The target is an OB domain-containing protein from the DPANN group.

Target sequence: MEEDVGEKQKMIRRAPAVSVRVKDIKENFGRVSFTGTIITKNPEISSIIVDDEAAKILVLINDEASFSALKEGQYVRTFGKVMGTGDEIEIIADFVQDFSKIDRELYKKVFY

Starting nanobody binder, numbered sequentially along its chain: EVQLVESGGGLVQAGGSLRLSCVASGITSSTRAMAWYRQPPGNERDWVATILTLGTKYADSVKGRFTVSRDNAKNTLYLQMNSLEPEDTATYYCWDLMAKIWGQGTLVTVSS

The predicted pose of the binder on its target:
């Protein structure tokens, strides 16, 4: 338990992107990270929809192996580039991490 | 609540053109992704196209003949169908990827 939390805190400490809530992402943010649940997996366009309980966002996964490993219902952290304009924003993922083993409530309290 | 209403279906001769509309209500997402599907008589529902902020993707069977467009001011998704073939005969549905909601469908019949 503590190893997973410690590793994730170290990763967040080293990342240039600030953890954000999906509703706060804007087109000029560049690179962001955020967590949420995969609620939809769209194989035709190699994408997932991530829901952080306040808002939803579409994430494109260019790497086929990474896309194939993801599942609906999985809790993940996404790192990626913000694309689009205004309220029509999508993420091109750099990578997506499985966050299912982390204590979601502890994470929210530490990184909000 | 999100509702989708398709219209514009009808009978058309092979080689003809038809434009379908899908009017959406109750959309509140910061990102929207919409799709067209079709269900030929007696067959399963097939993917036709998906429009994203980053671009539009098409099924191979319709590339070059069908074009998706969107009027955000009217919350309307369009499907322009050119060079229609009898194999395009189907009920056409719009799909909101974020809300996971189908429309009721509009029937397109292409006669030879």
């Amino acid at each position: 338990m503590e190893e997973d939390v410690g590793e994730k805190q170290k990763m967040i400490r080293r990342a240039p992107a600030v953890s954000v809530r999906v509703k706060d992402i804007k087109e000029n943010f560049g690179r962001v990270s955020f967590t949420g649940t995969i609620i939809t997996k769209n194989p035709e366009i190699s994408s997932i929809i991530v829901d952080d309980e306040a808002a939803k966002i579409l994430v494109l996964i260019n790497d086929e192996a990474s896309f194939s490993a993801l599942k609906e219902g999985q809790y993940v952290r996404t790192f990626g580039k913000v694309m689009g304009t205004g309220d029509e924003i999508e993420i091109i993922a750099d990578f997506v991490q499985d966050f299912s083993k982390i204590d979601r409530e502890l994470y929210k309290k530490v990184f909000y | 609540e999100v509702q989708l209403v398709e219209s514009g279906g009808g009978l058309v001769q092979a080689g003809g053109s038809l434009r379908l509309s899908c009017v959406a209500s109750g959309i509140t997402s910061s990102t929207r992704a919409m799709a067209w599907y079709r269900q030929p008589p007696g067959n399963e529902r097939d993917w036709v196209a998906t429009i994203l902020t980053l671009g539009t993707k098409y099924a191979d069977s319709v590339k070059g003949r069908f074009t998706v467009s969107r009027d955000n001011a009217k919350n309307t998704l369009y499907l322009q169908m050119n060079s229609l073939e009898p194999e395009d005969t189907a009920t056409y549905y719009c799909w909101d990827l974020m809300a996971k909601i189908w429309g009721q469908g509009t029937l397109v019949t292409v006669s030879s």

All structures and binding effects described here are computed predictions, not measurements.

## Mutant 1

Is the binder pair T31N and L97I favourable or unfavourable for binding?

Prediction: Neither; it looks neutral, so the starting design remains the template. Positions 31 in CDR1 and 97 in CDR3 only graze the target, before and after. Binder K100 gains a hydrogen bond to target T40, perhaps offsetting contacts that binder L52 and T53 lose with target L58 and E88.

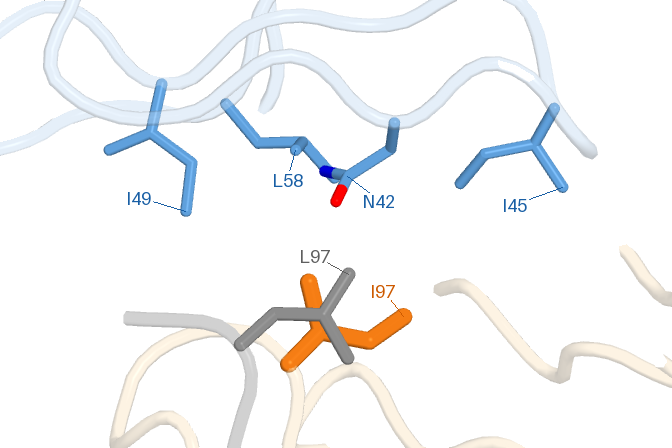
L97I beside target N42, I45, I49 and L58, with the old side chain gray, the new one orange and target residues blue. The close-ups each come from a single predicted structure, whose polar contacts are dashed; a bond that most other predictions lack is treated as absent in the text.

## Mutant 2

Is T50E with M98P an improvement over the template?

Prediction: No, it is a large step backward. In the template, T50 rests against target I45, and M98 against target I49, K56 and I57. The mutant cannot be placed reliably. A charge beside isoleucine could be costly, as could swapping a long, flexible side chain for proline.

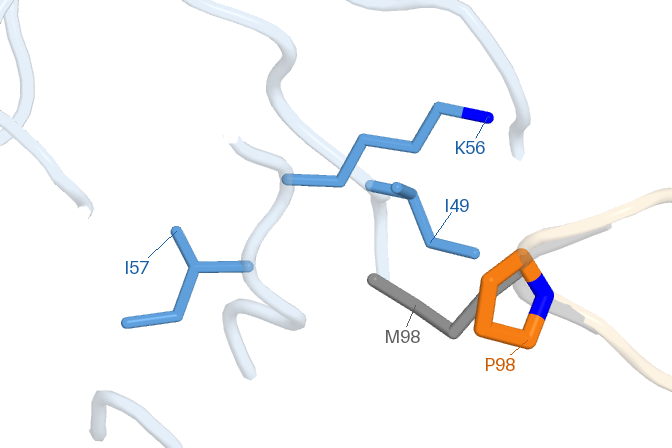
M98P laid onto the template's pose, near target I49, K56 and I57.

## Mutant 3

Do T31D and M98D hurt or help binding?

Prediction: They hurt badly, and no convincing bound arrangement emerges. Aspartate is probably too short and polar to replace binder M98 against target I49 and I57. D31 may also be repelled by target D87, which the original threonine brushes.

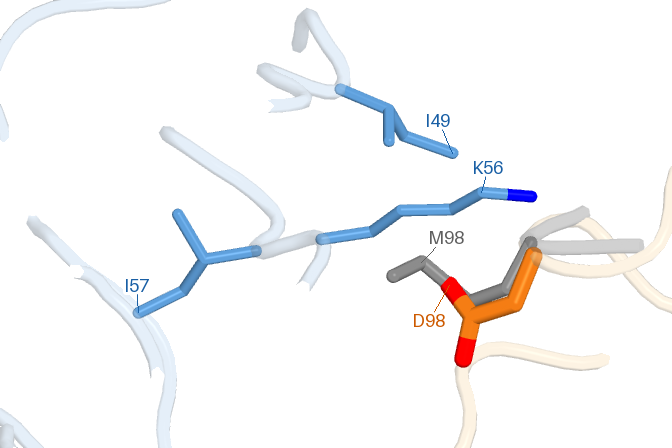
M98D laid onto the template's pose, near target I49, K56 and I57.

## Mutant 4

Should S30A with T53V be considered a gain-of-binding mutant?

Prediction: Yes, it gains binding and becomes the template. In CDR2, V53 gives up threonine's side-chain hydrogen bonds to target E88 and E90, but packs against both and keeps its backbone bond to E90. Valine may suit the carbon stems of these glutamates. Binder L54 loses its backbone bond to target E90, and A30 lacks serine's faint contacts with target D87 and E88. Neither replacement can be credited alone.

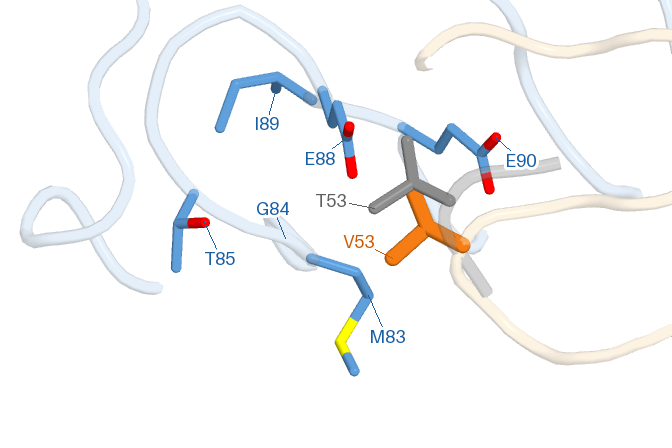
T53V among target M83, G84, T85, E88, I89 and E90.

## Mutant 5

Would you keep or drop T31I with L52Y?

Prediction: Drop it; binding suffers. Binder L52 lies against target I45, L58 and L60. The mutant adopts a different pose, with Y52 meeting target G84, E88 and E90 and hydrogen-bonding to the T85 backbone. This suggests that tyrosine fits the original hydrophobic patch poorly. Binder I31 makes no lasting contact.

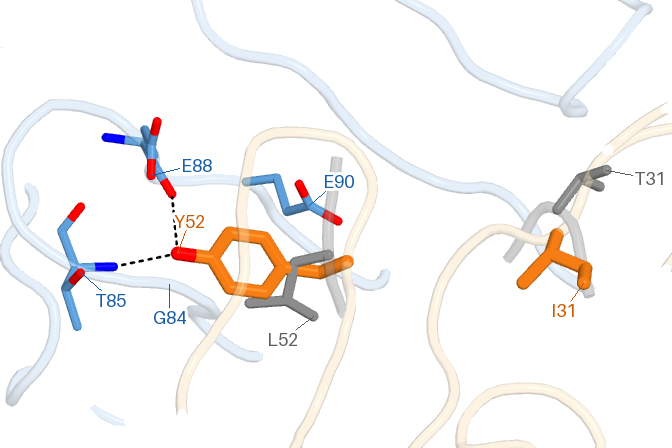
L52Y and T31I, with the old binder laid onto the new pose and target G84, T85, E88 and E90 drawn.

## Mutant 6

Are R32L and K57G together favourable or unfavourable?

Prediction: Strongly unfavourable, with no dependable model of the complex. In the template, R32 has no steady partner, while K57 leans on target I45. Glycine removes that side chain and may loosen CDR2, although R32L could also contribute.

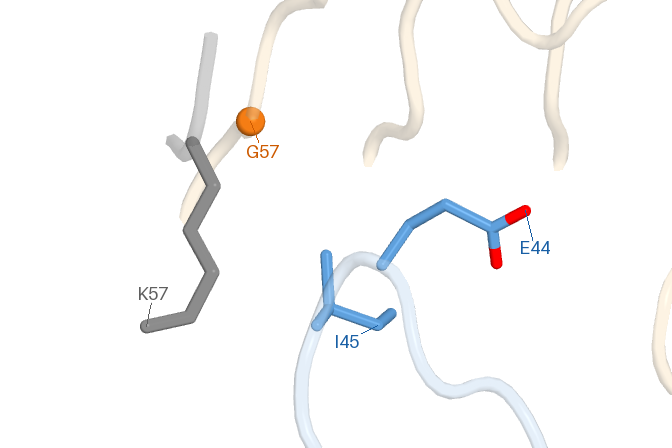
K57G beside target E44 and I45.

## Mutant 7

Does V53I with L54Y improve on the template?

Prediction: No, it is on par, and the template stays. Binder I53 adds packing with target M83, G84 and I89. Y54 keeps leucine's contacts with target L60 and I92, loses M83 and gains a backbone hydrogen bond to E90. These larger side chains seem tolerated together, without net benefit.

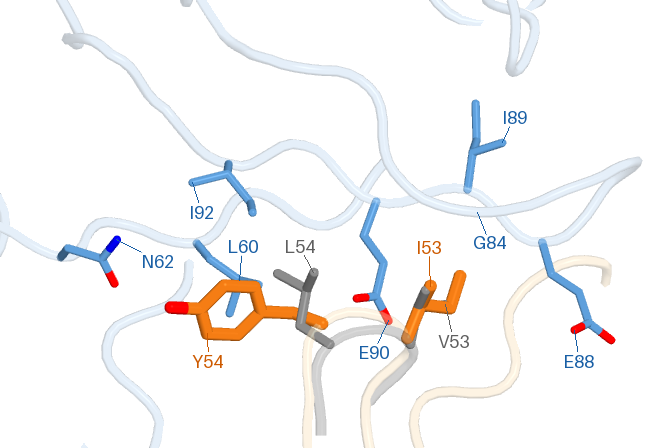
V53I and L54Y among target L60, G84, E88, I89, E90 and I92.

## Mutant 8

Does L52S with L97I help binding or hurt it?

Prediction: It hurts severely, leaving the binder's placement uncertain. Since L97I is tolerated in mutant 1, suspicion falls on L52S. A small, polar serine is unlikely to cover target I45, L58 and L60 as leucine does.

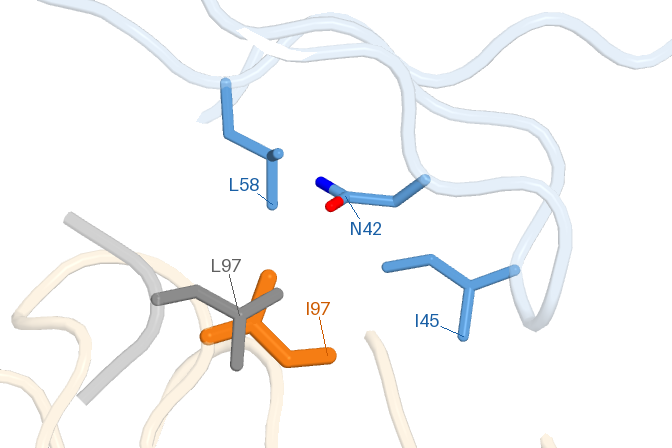
L97I beside target N42, I45 and L58.

## Mutant 9

Does T31I with L97G count as a gain of binding?

Prediction: No, it is a heavy loss, and no credible pose is found. Template T31 only skims target E88, and L97 skims target N42, I45, I49 and L58, so the contacts hardly explain the result. Glycine might make CDR3 too flexible to position binder M98.

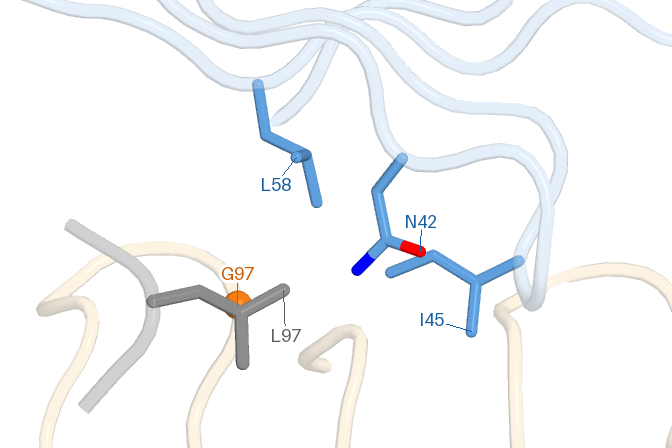
L97G beside target N42, I45 and L58.

## Mutant 10

Should L54G with L97F be kept or dropped?

Prediction: Drop it; binding suffers greatly. G54 forfeits leucine's packing with target L60, M83 and I92, a likely source of the damage. F97 packs against target N42 and I45, binder Y37 hydrogen-bonds to target E44, and binder R70 forms a salt bridge with target E88, but these gains do not rescue the mutant.

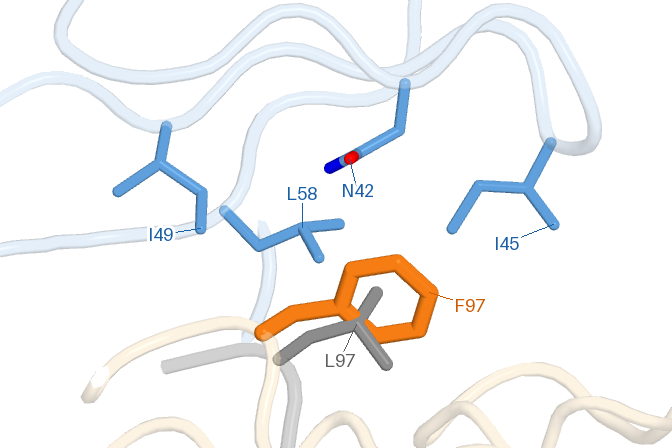
L97F beside target N42, I45, I49 and L58.

## Mutant 11

Is combining L52W and L54F favourable or unfavourable?

Prediction: Very unfavourable, and the binder has no well-defined placement. The template's two leucines cover target I45, L58, L60, M83 and I92. Both replacements are also hydrophobic, so the problem is probably size or shape.

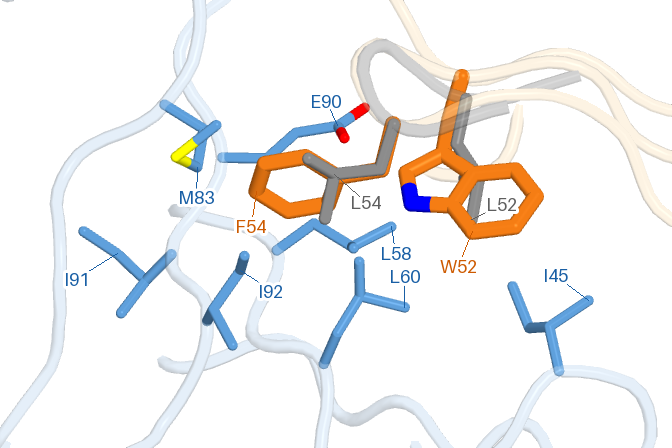
L52W and L54F laid onto the template's pose, near target I45, L58, L60, M83 and I92.

## Mutant 12

Is A33V with V53T an advance on the template?

Prediction: No, it is a step backward. T53 recovers its side-chain hydrogen bonds to target E88 and E90 but lacks valine's packing. V33 presses on target L58 and may crowd binder L52, which loses target L60. A new backbone bond from binder M98 to target K56 does not compensate.

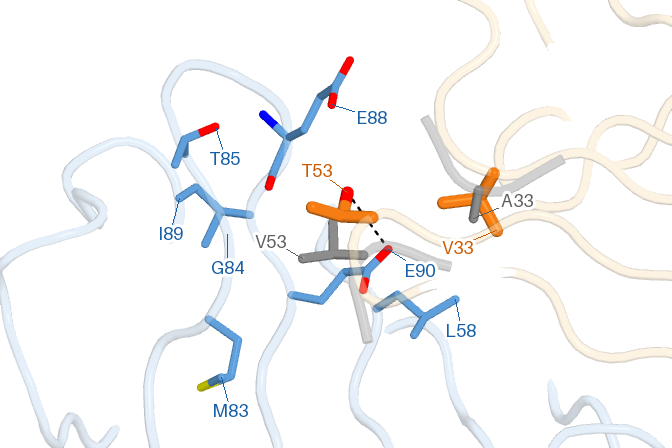
V53T and A33V with target L58, M83, G84, E88 and E90.

## Mutant 13

Do T31F and K57A hurt or help?

Prediction: They hurt binding. F31 finds no steady partner, and A57 scarcely reaches target I45. Binder L54 gains a backbone bond to target E90, and binder R70 a salt bridge to target E88. As in mutant 6, losing lysine's long carbon chain against the isoleucine may be the cost.

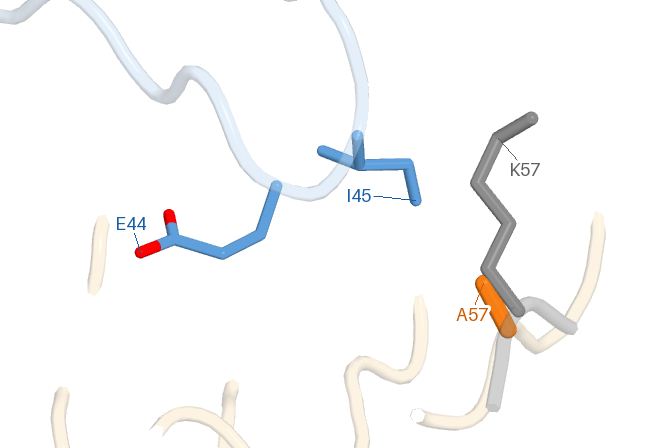
K57A beside target E44 and I45.

## Mutant 14

Is L54V with K100S a gain-of-binding mutant?

Prediction: Yes, it gains binding and becomes the template. V54 retains packing with target L60, M83 and I92 and adds a backbone hydrogen bond to E90, perhaps because the shorter side chain lets the loop settle closer. S100 drops lysine's light contacts with target I39 and T40, while binder M98 gains a backbone bond to target K56. Either replacement, or both, could be responsible.

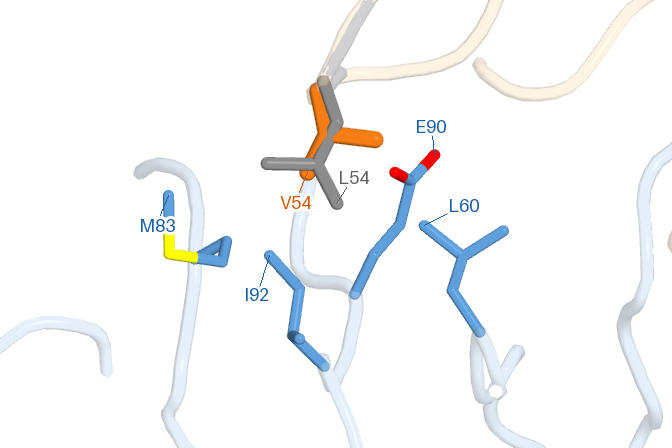
L54V among target L60, M83, E90 and I92.

## Mutant 15

Would you keep S29Y with L97Q, or drop it?

Prediction: Drop it; binding weakens. Binder position 29 has no lasting target contact in either form. Q97 packs against target L58, whereas leucine lightly touches target N42, I45, I49 and L58. A polar amide may be a poor match for these mostly hydrophobic neighbours.

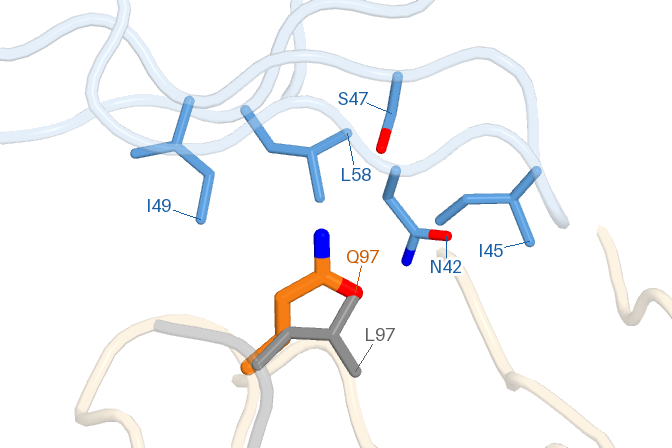
L97Q beside target N42, I45, S47, I49 and L58.

## Mutant 16

Are V54A and M98N favourable or unfavourable for binding?

Prediction: Highly unfavourable. A54 keeps the backbone bond to target E90 but no longer packs against L60, M83 or I92. N98 merely brushes target I49 and K56, losing methionine's broad packing and its backbone bond. Uncovering both hydrophobic patches probably explains the decline.

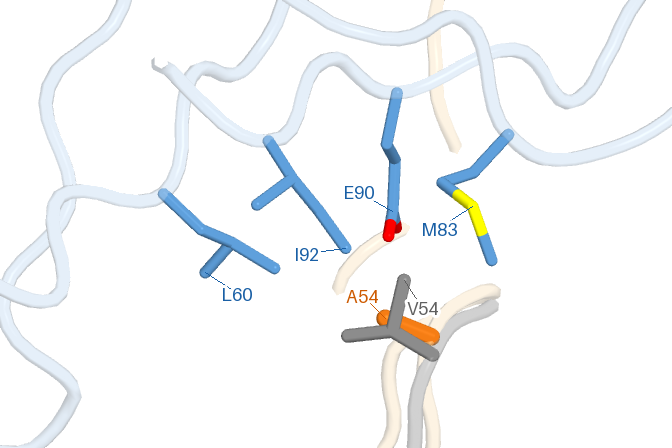
V54A among target L60, M83, E90 and I92.

## Mutant 17

Do A30R and V53N improve on the template?

Prediction: No, they are a step backward, despite many new contacts. R30 hydrogen-bonds to the backbone of target V22, K23, I25 and I89 and forms a salt bridge with D87, while binder R32 forms another with target E88. N53 trades packing against that glutamate for a hydrogen bond to its backbone. However, binder L52 and V54 lose packing with target E90 and I92 respectively. That loss, plus the cost of stripping water from polar groups, may outweigh the gains.

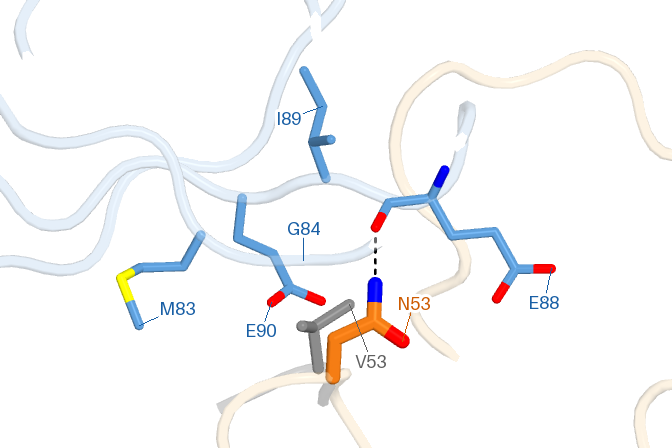
V53N among target M83, G84, E88, I89 and E90.

## Mutant 18

Does V54F with L97T hurt or help binding?

Prediction: It hurts greatly, and no trustworthy complex is obtained. Phenylalanine might crowd target L60, M83 and I92 where valine fits, but the similarly large Y54 is tolerated in mutant 7, so size alone is not the explanation. Losing binder L97's light hydrophobic contacts may also matter.

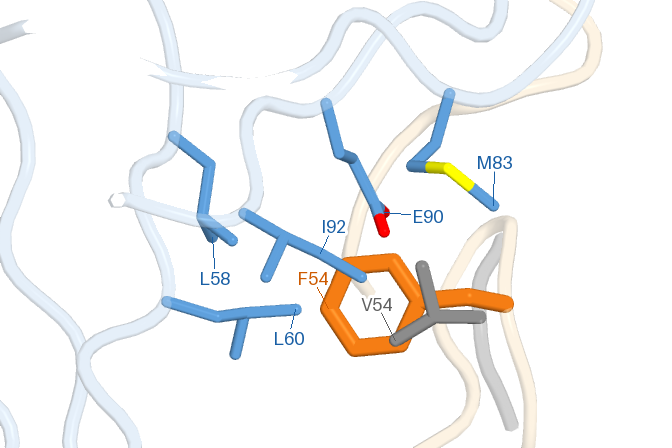
V54F laid onto the template's pose, near target L58, L60, M83, E90 and I92.

## Mutant 19

Is A33F with L52W one to keep or to drop?

Prediction: Drop it; binding falls sharply. F33 meets target L58, but W52 keeps only target I45 of leucine's partners. Binder V54 loses target L60, I92 and its bond to E90, suggesting that the bulky rings push CDR2 out of place. New polar links from binder K57 and R70 to target E44 and E88 do not make up the difference.

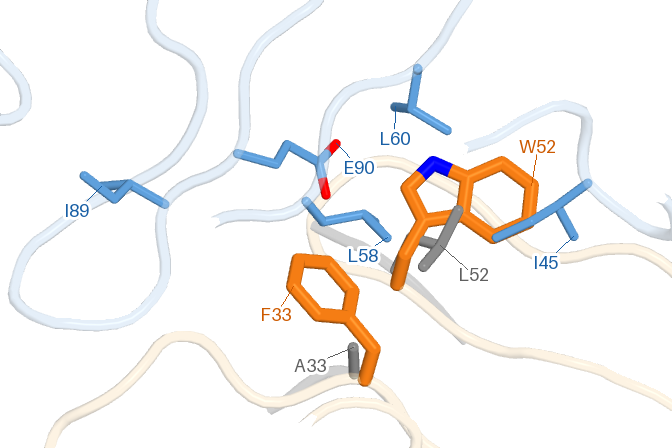
L52W and A33F with target I45, L58, L60, I89 and E90.

## What the target wants

The best design is mutant 14, carrying S30A, T53V, L54V and K100S. Its predicted binding is far better than the starting design's, and its interface is modelled with moderate confidence.

Final sequence: EVQLVESGGGLVQAGGSLRLSCVASGITSATRAMAWYRQPPGNERDWVATILVVGTKYADSVKGRFTVSRDNAKNTLYLQMNSLEPEDTATYYCWDLMASIWGQGTLVTVSS

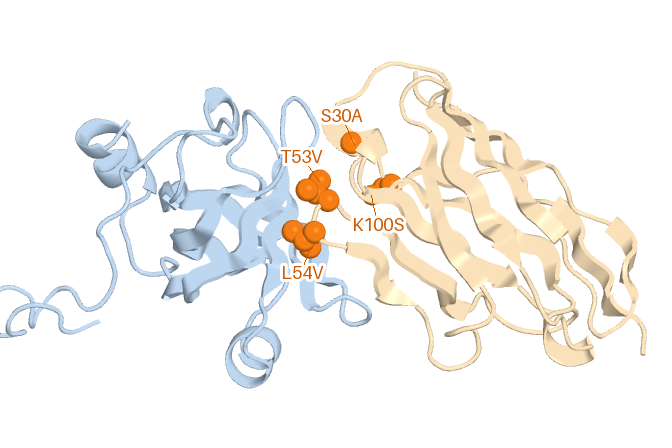
The final complex, with the target pale blue, the binder pale orange and side chains that differ from the start as orange spheres.

Because the replacements come in pairs, preferences at single positions are inferences. The predictions favour aliphatic side chains in the binder's CDR2: leucine at 52 against target I45 and L60, valine at 53 against target E88 and E90, and valine at 54 against target L60, M83 and I92. Both valines also hydrogen-bond to target E90 through their backbones.

Around this core, they favour keeping binder M98 stretched over target I49 and K56 to L58, binder T50 and K57 against target I45, and leucine or isoleucine at 97. Binder W47 rests on target E44 but is untested.

They disfavour aromatic residues or serine at 52, polar residues at 53, glycine or alanine at 54 and 57, short polar residues or proline at 98, and added bulk at 33. On this target, extra salt bridges and side-chain hydrogen bonds are not expected to repay the loss of well-fitted hydrophobic packing.